# Side-chain replacements in a minibinder for a UspA domain-containing protein

The target is a UspA domain-containing protein from Actinomycetes.

Target sequence: MSDAQESTGFEYGHDGPKSIVVGVDGSDSSWRAAAYAAGLARRQRSLLVLVYVQPIATASWGQAGISMVETGKQIADELLDYIRTSAARFGDREQVRWQFRTAQGDPYNGLIAVAEQLRTDAVVVGASENAGHRIAGSVAVRLVKAGRWPVTVVP

Starting binder: QDGLLRFILSLLRYRKGDGGDEDSLKEFERLFRKGLKKYREQYKREMKKLPPPDRKEFRRFFERLARVLRRLFRFRRRRRRRRRRRRRRRRRRR

Predicted structure:
């Protein structure tokens, strides 16, 4: 199955996070956040969990809803391909144990669902996207206000 | 619906193995933007068939997906441009 026993389940890391959750949505800031989180995870020997949150389609949308769910799945595949390609460029001593997960809902609720399931000790997110960014109601602000995890916001 | 989306995604994947010239890159970008605009207009028509509360939620859903698609395209385009500049510099070095 996996060689994770040398990386997971041991008492090593009781003083730091056992896993780090980072949100990814294809934006430059989310990729910078993922790179930052990967560095932390490598140094702390913790698991990096990259999360893409898909919106939920409503049954009343009919066929359009089905098409948009399929669109979301294909977007997730493209993100995973990129993550795999990026990870493959690192040497052995720079390797990081990582997982890619999808969640459903709005980005904030999806991230906290994964963070709760994993009992993660830290969450990392990007600060903003480019043009069209709205600061009010941002995922980062909501995570900090919730006060449940140490949050790192990467510009 | 699915056909237009698959066309857009195939444009993203097409970039993996090709280092075409600058004119081809511009045309590729134009086709991607045009495809995304058509995709948006297609879903606007479906949105009009929904009751008003569902329209708001449908629009939010669609805009989130469209935003991620644009981000994915921009990232792949920047990698192609950097690789082409390096190749041109290598060919002109003497």
């Amino acid at each position: 199955m996996s060689d994770a026993q040398e990386s997971t389940g041991f008492e090593y890391g009781h003083d730091g996070p056992k896993s780090i959750v980072v949100g990814v949505d294809g934006s430059d800031s989310s990729w910078r956040a993922a790179a930052y989180a990967a560095g932390l995870a490598r140094r702390q020997r913790s698991l990096l969990v990259l999360v893409y949150v898909q919106p939920i389609a409503t049954a009343s949308w009919g066929q359009a809803g089905i098409s948009m769910v399929e669109t979301g799945k294909q977007i997730a595949d493209e993100l995973l391909d990129y993550i795999r390609t990026s990870a493959a460029r690192f040497g052995d001593r720079e390797q990081v144990r990582w997982q890619f997960r999808t969640a459903q809902g709005d980005p904030y609720n999806g991230l906290i669902a994964v963070a709760e399931q994993l009992r993660t000790d830290a969450v990392v997110v990007g600060a903003s996207e480019n043009a069209g960014h709205r600061i009010a109601g941002s995922v980062a602000v909501r995570l900090v206000k919730a006060g449940r995890w140490p949050v790192t916001v990467v510009p | 619906q699915d056909g237009l989306l698959r066309f857009i995604l195939s444009l993203l994947r097409y970039r993996k193995g090709d280092g075409g010239d600058e004119d081809s890159l511009k045309e590729f970008e134009r086709l991607f933007r045009k495809g995304l605009k058509k995709y948006r207009e297609q879903y606007k028509r479906e949105m009009k068939k929904l009751p008003p509360p569902d329209r708001k939620e449908f629009r939010r859903f669609f805009e989130r997906l469209a935003r991620v698609l644009r981000r994915l395209f921009r990232f792949r385009r920047r990698r192609r441009r950097r690789r082409r500049r390096r190749r041109r510099r290598r060919r002109r070095r003497r």

The structures and binding effects described here may be plausible, but all are computed rather than measured.

## F75M

How does methionine at binder position 75 compare with the baseline, the best design so far?

Computed binding goes up, and the mutant becomes the baseline. In the binder's third helix, F75 packs against target Y82, whereas M75 also reaches target W31. A flexible chain may fit between these aromatic residues more easily than a rigid ring.

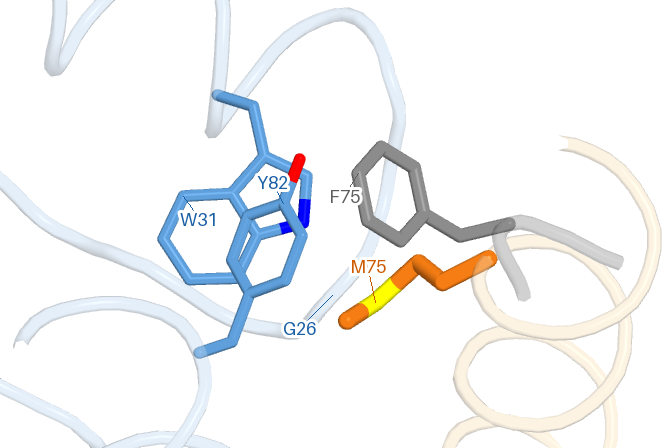
F75M near target G26, W31 and Y82, with the old side chain gray, the new one orange and target residues blue. Throughout, dashed lines are the polar contacts of just the one model drawn; the discussion ignores those that don't recur across predictions.

## F58Q + F62H + M75Y

What happens when these third-helix positions become more polar?

The mutant is a poorer predicted binder and is dropped. Binder F58 covers target W61, A64 and M68, but Q58 keeps only W61. Binder H62 loses a marginal contact with target M68, and Y75 leaves target W31 and Y82. Lost nonpolar packing is a likely cost, though the pose also changes and no replacement is isolated.

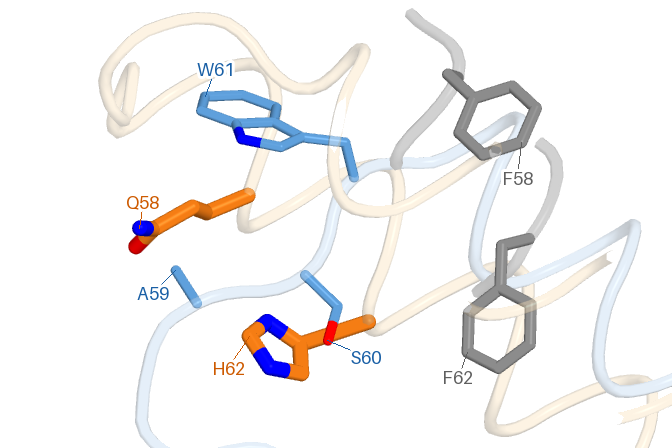
F58Q + F62H near target A59, S60 and W61, with the old binder overlaid on the new pose.

## L72V

What does a shorter side chain do at binder position 72?

The predicted effect is strongly negative, so leucine stays. Binder L72 rests against target I75, E78 and L79. The mutant has no reliable modelled pose, so its contacts cannot be compared. Valine's shorter reach and weaker preference for helices are possible causes.

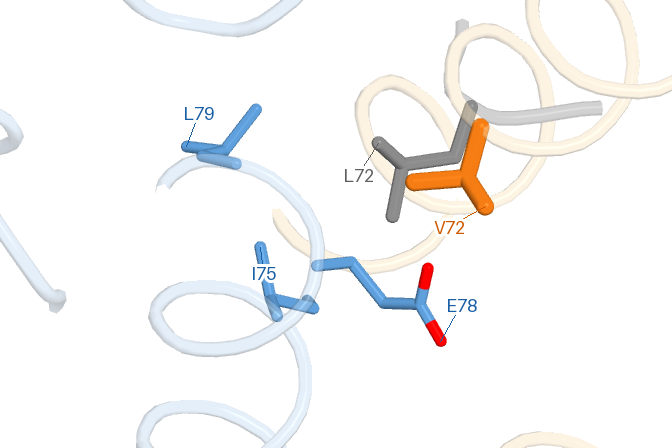
L72V near target I75, E78 and L79.

## F58V + L65M + R76H

How does the third helix respond to this combination?

Computed binding goes down, and the baseline stands. Binder V58 keeps target W61 and M68 but loses A64, M65 loses target M68, and H76 gives up the salt bridge to target E78. Thinner packing and the missing charge pair could both contribute.

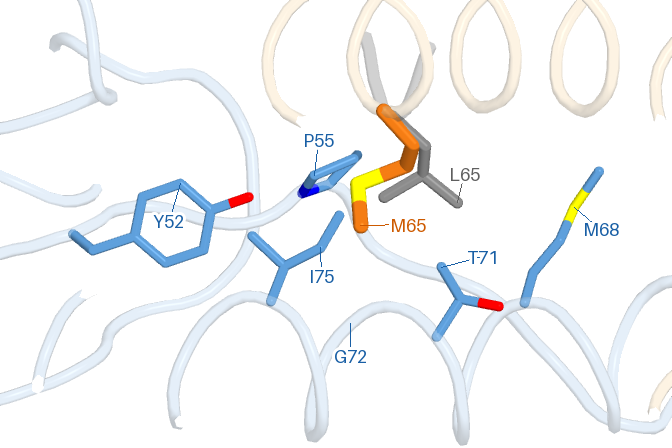
L65M near target Y52, P55, M68, T71, G72 and I75.

## D54E + R71F

What follows from a longer acid at binder position 54 and a ring at 71?

This is a better predicted binder, and both replacements carry forward. Binder E54 retains the hydrogen bond to target S60. Binder R71 forms salt bridges with target D25 and E129, whereas F71 packs against target G26, W31, L79 and Y82. Binder R67 takes over pairing with target D25, while M75 loses target W31.

The ring plausibly fills a hydrophobic patch while a neighbor satisfies the charge, although its contribution is not separated from that of E54.

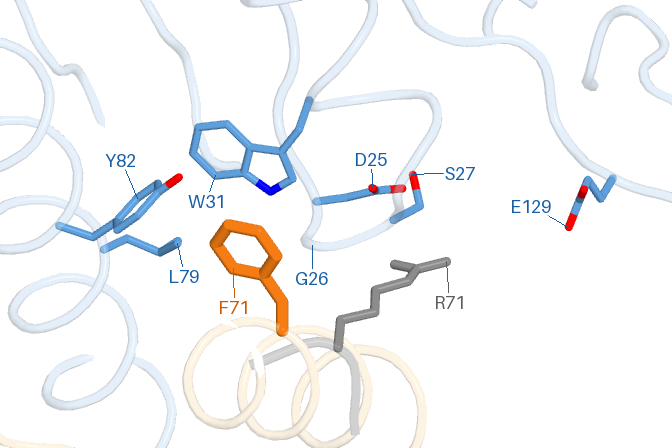
R71F near target D25, G26, S27, W31, L79, Y82 and E129.

## R6Q + E46L

What if the binder's opening loop and second helix each lose a charge?

Computed binding goes down sharply, and neither replacement is kept. Binder R6 only grazes target Q74, and E46 packs against target A64, but neither new residue makes a lasting contact. Elsewhere, binder L9 loses target Q74, R13 loses target E78, and F58 loses target A64. This suggests wider loosening, which the modest original contacts at positions 6 and 46 hardly explain.

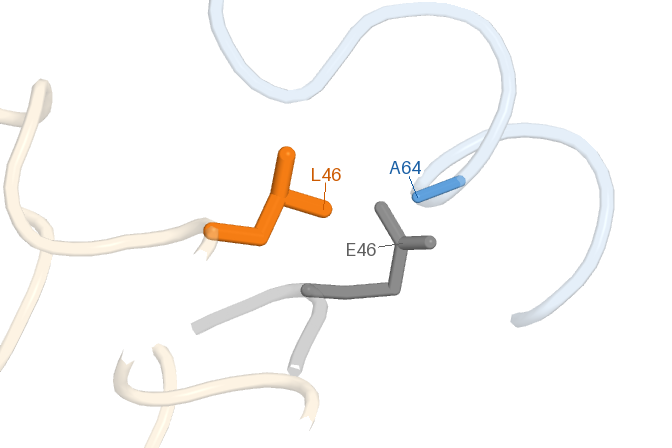
E46L near target A64.

## R64Y

How does tyrosine compare with arginine at binder position 64?

The predicted effect is negative, so arginine remains. Binder R64 hydrogen-bonds to the backbone of target V53 and G105 and packs against P55 and P107. Tyrosine touches target D25, Y52 and P55 but loses those hydrogen bonds. Arginine's long reach and multiple donors probably suit these backbone groups better.

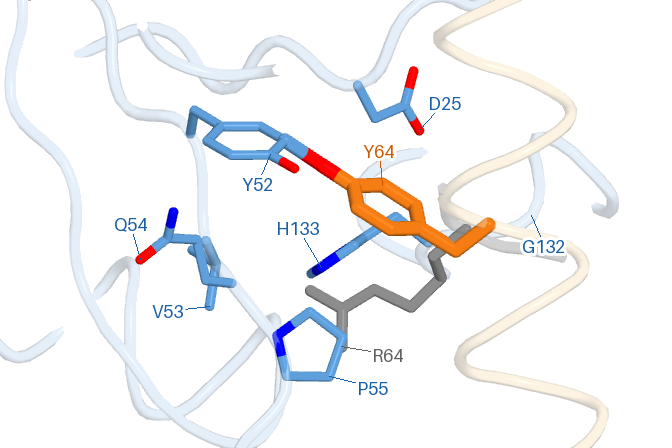
R64Y near target D25, Y52, V53, Q54, P55, G132 and H133.

## R13E + L65N

What comes of reversing a charge in the first helix and adding an amide to the third?

Computed binding is essentially unchanged, and the baseline stays. Binder E13 loses the salt bridge to target E78, but binder R15 now pairs with target E78 and D81. Binder N65 keeps target I75 and trades leucine's other packing for a hydrogen bond to the backbone of target M68. The new interactions may offset the losses.

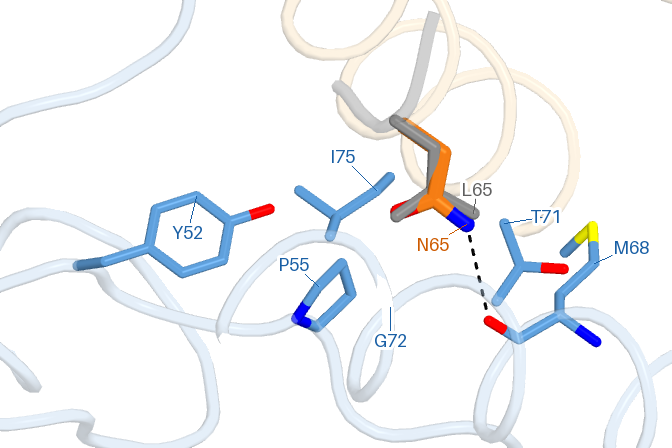
L65N near target Y52, P55, M68, T71, G72 and I75.

## R15H

Does histidine at this binder loop position make a difference?

The predicted effect is negligible, and the mutant is set aside. Neither arginine nor histidine holds a steady contact with the target here, which probably explains the tolerance.

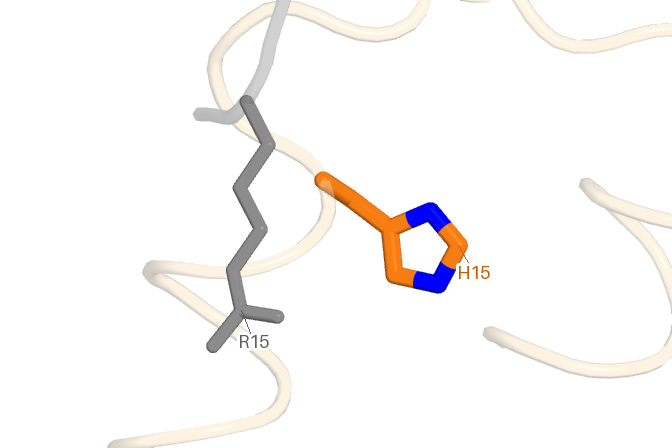
R15H with the old binder overlaid on the new pose and no target residue close enough to show.

## L72V

How does this replacement fare in a baseline containing E54 and F71?

It gives a poorer predicted binder, and leucine is retained. Binder L72 contacts target E78 and L79, while V72 reaches only E78. Binder R13 also loses its salt bridge to target E78. Both valine mutants are consistent with this position needing leucine's reach.

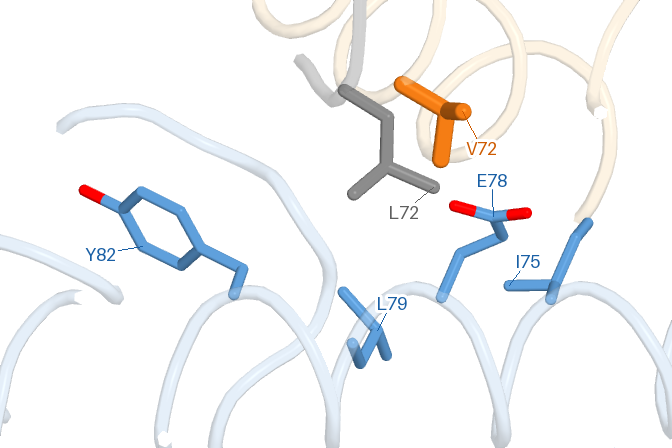
L72V near target I75, E78, L79 and Y82.

## E46W

What does a bulky aromatic residue do in the binder's second helix?

Computed binding holds about level, so the baseline is unchanged. Binder W46 extends glutamate's contact with target A64 to S67 and M68, while binder L69 loses target I75. Covering more surface here brings no clear predicted gain.

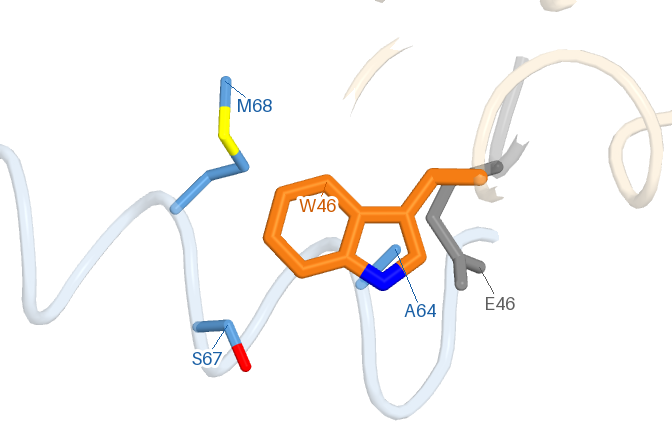
E46W near target A64, S67 and M68.

## L5G + R76F

What happens with glycine in the opening loop and phenylalanine in the third helix?

The predicted effect is roughly neutral, and neither is adopted. Binder G5 retains little of leucine's packing against target T71, and F76 merely brushes target E78 where arginine forms a salt bridge. Both interactions seem dispensable in this baseline.

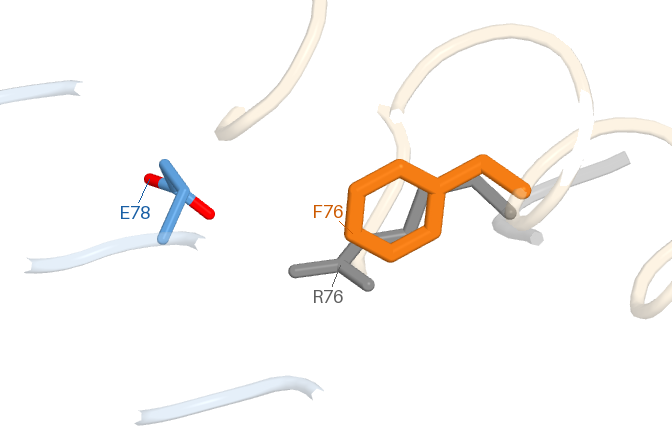
R76F near target E78.

## L4T + R15H + F61G + R79E

How do two loop replacements combine with two in the third helix?

Computed binding goes up, and all four enter the baseline. Binder positions 4 and 15 have no lasting target contacts before or after. Binder G61 gives up nearly all of phenylalanine's packing against target P55, I56, A57, W61, M68 and V69. Binder R79 scarcely reaches target T85, whereas E79 forms a salt bridge with target R89.

Binder E54 also gains a hydrogen bond to target W61, and Y39 gains one to target T71. Removing the ring may let the helix settle differently, but no replacement can be credited alone.

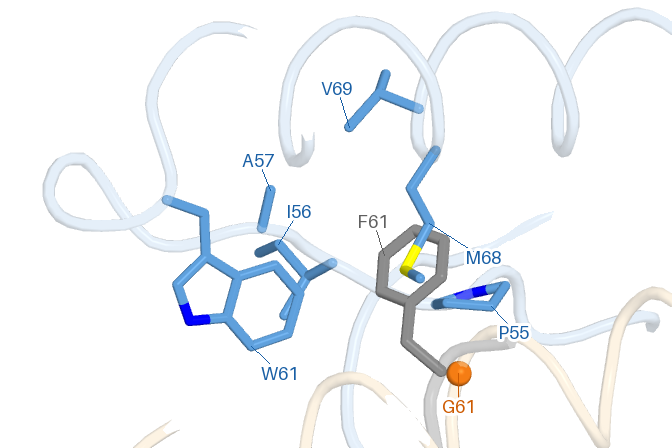
F61G near target P55, I56, A57, W61, M68 and V69.

## L50I + E54D

Do these conservative replacements around the start of the third helix matter?

Computed binding barely moves, and the baseline stays. Binder I50 packs against target W61 as leucine does, and D54 preserves the hydrogen bonds to target S60 and W61. Either acid seems adequate, which hints that R71F drives the earlier gain from D54E + R71F.

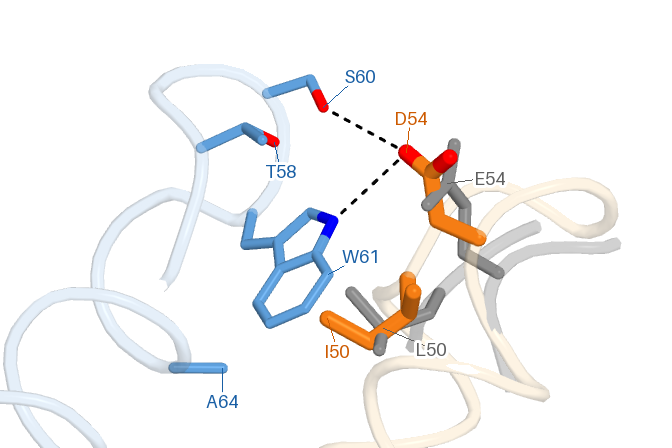
L50I + E54D near target T58, S60, W61 and A64.

## I8R + Y39F + E46L

What results from arginine in the opening loop and two nonpolar replacements in the second helix?

The predicted effect is positive, and the mutant is kept. Binder position 8 has no steady target contact with either residue. Binder F39 trades a hydrogen bond to target T71 for packing, and L46 sits against target A64, which E46 only grazes in this baseline. The binder's opening loop gains backbone hydrogen bonds, from G3 to target A64 and from L5 to target S67.

Nonpolar packing may help seat that loop, though the contributions are not separated. Since E46L appears here too, the decline with R6Q + E46L may reflect R6Q or the different baseline.

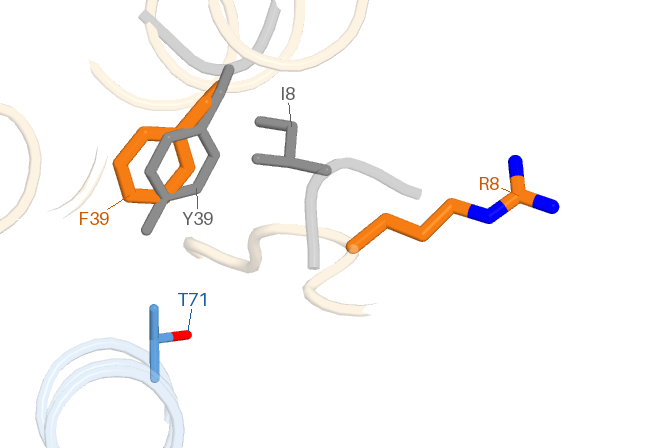
I8R + Y39F near target T71.

## What this target wants from a binder

The best design overall is the I8R + Y39F + E46L mutant, a much better predicted binder than the start, with a confidently modelled interface. It also carries L4T + R15H + D54E + F61G + R71F + F75M + R79E.

Final binder: QDGTLRFRLSLLRYHKGDGGDEDSLKEFERLFRKGLKKFREQYKRLMKKLPPPERKEFRRGFERLARVLRFLFRMRRRERRRRRRRRRRRRRRR

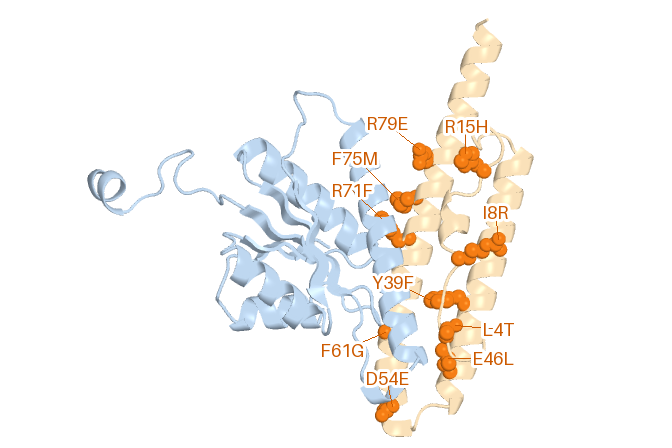
The final complex, with the target pale blue, the binder pale orange and side chains that differ from the start as orange spheres.

The predictions favor a largely nonpolar face on the binder's third helix. Binder F71, L72 and M75 together cover target W31, L79 and Y82, while F58 covers target W61, A64 and M68. Binder L65, V68 and L69 meet target I75, with F39 and L46 adding packing from the second helix.

Around this face, they favor arginine at binder position 64 for the backbone of target V53 and G105, and either acid at 54 for target S60 and W61. Binder R67 pairs with target D25, and R6 with target E70. Binder R13 and R76 complement target E78 and D81, but appear replaceable.

The predictions most clearly disfavor valine at binder position 72 and tyrosine at 64. Replacing F58 or R6 also looks risky, though the evidence comes only from combined replacements. Bulk alone is a poor guide, since tryptophan at 46 brings no clear predicted gain and the best design has glycine at 61.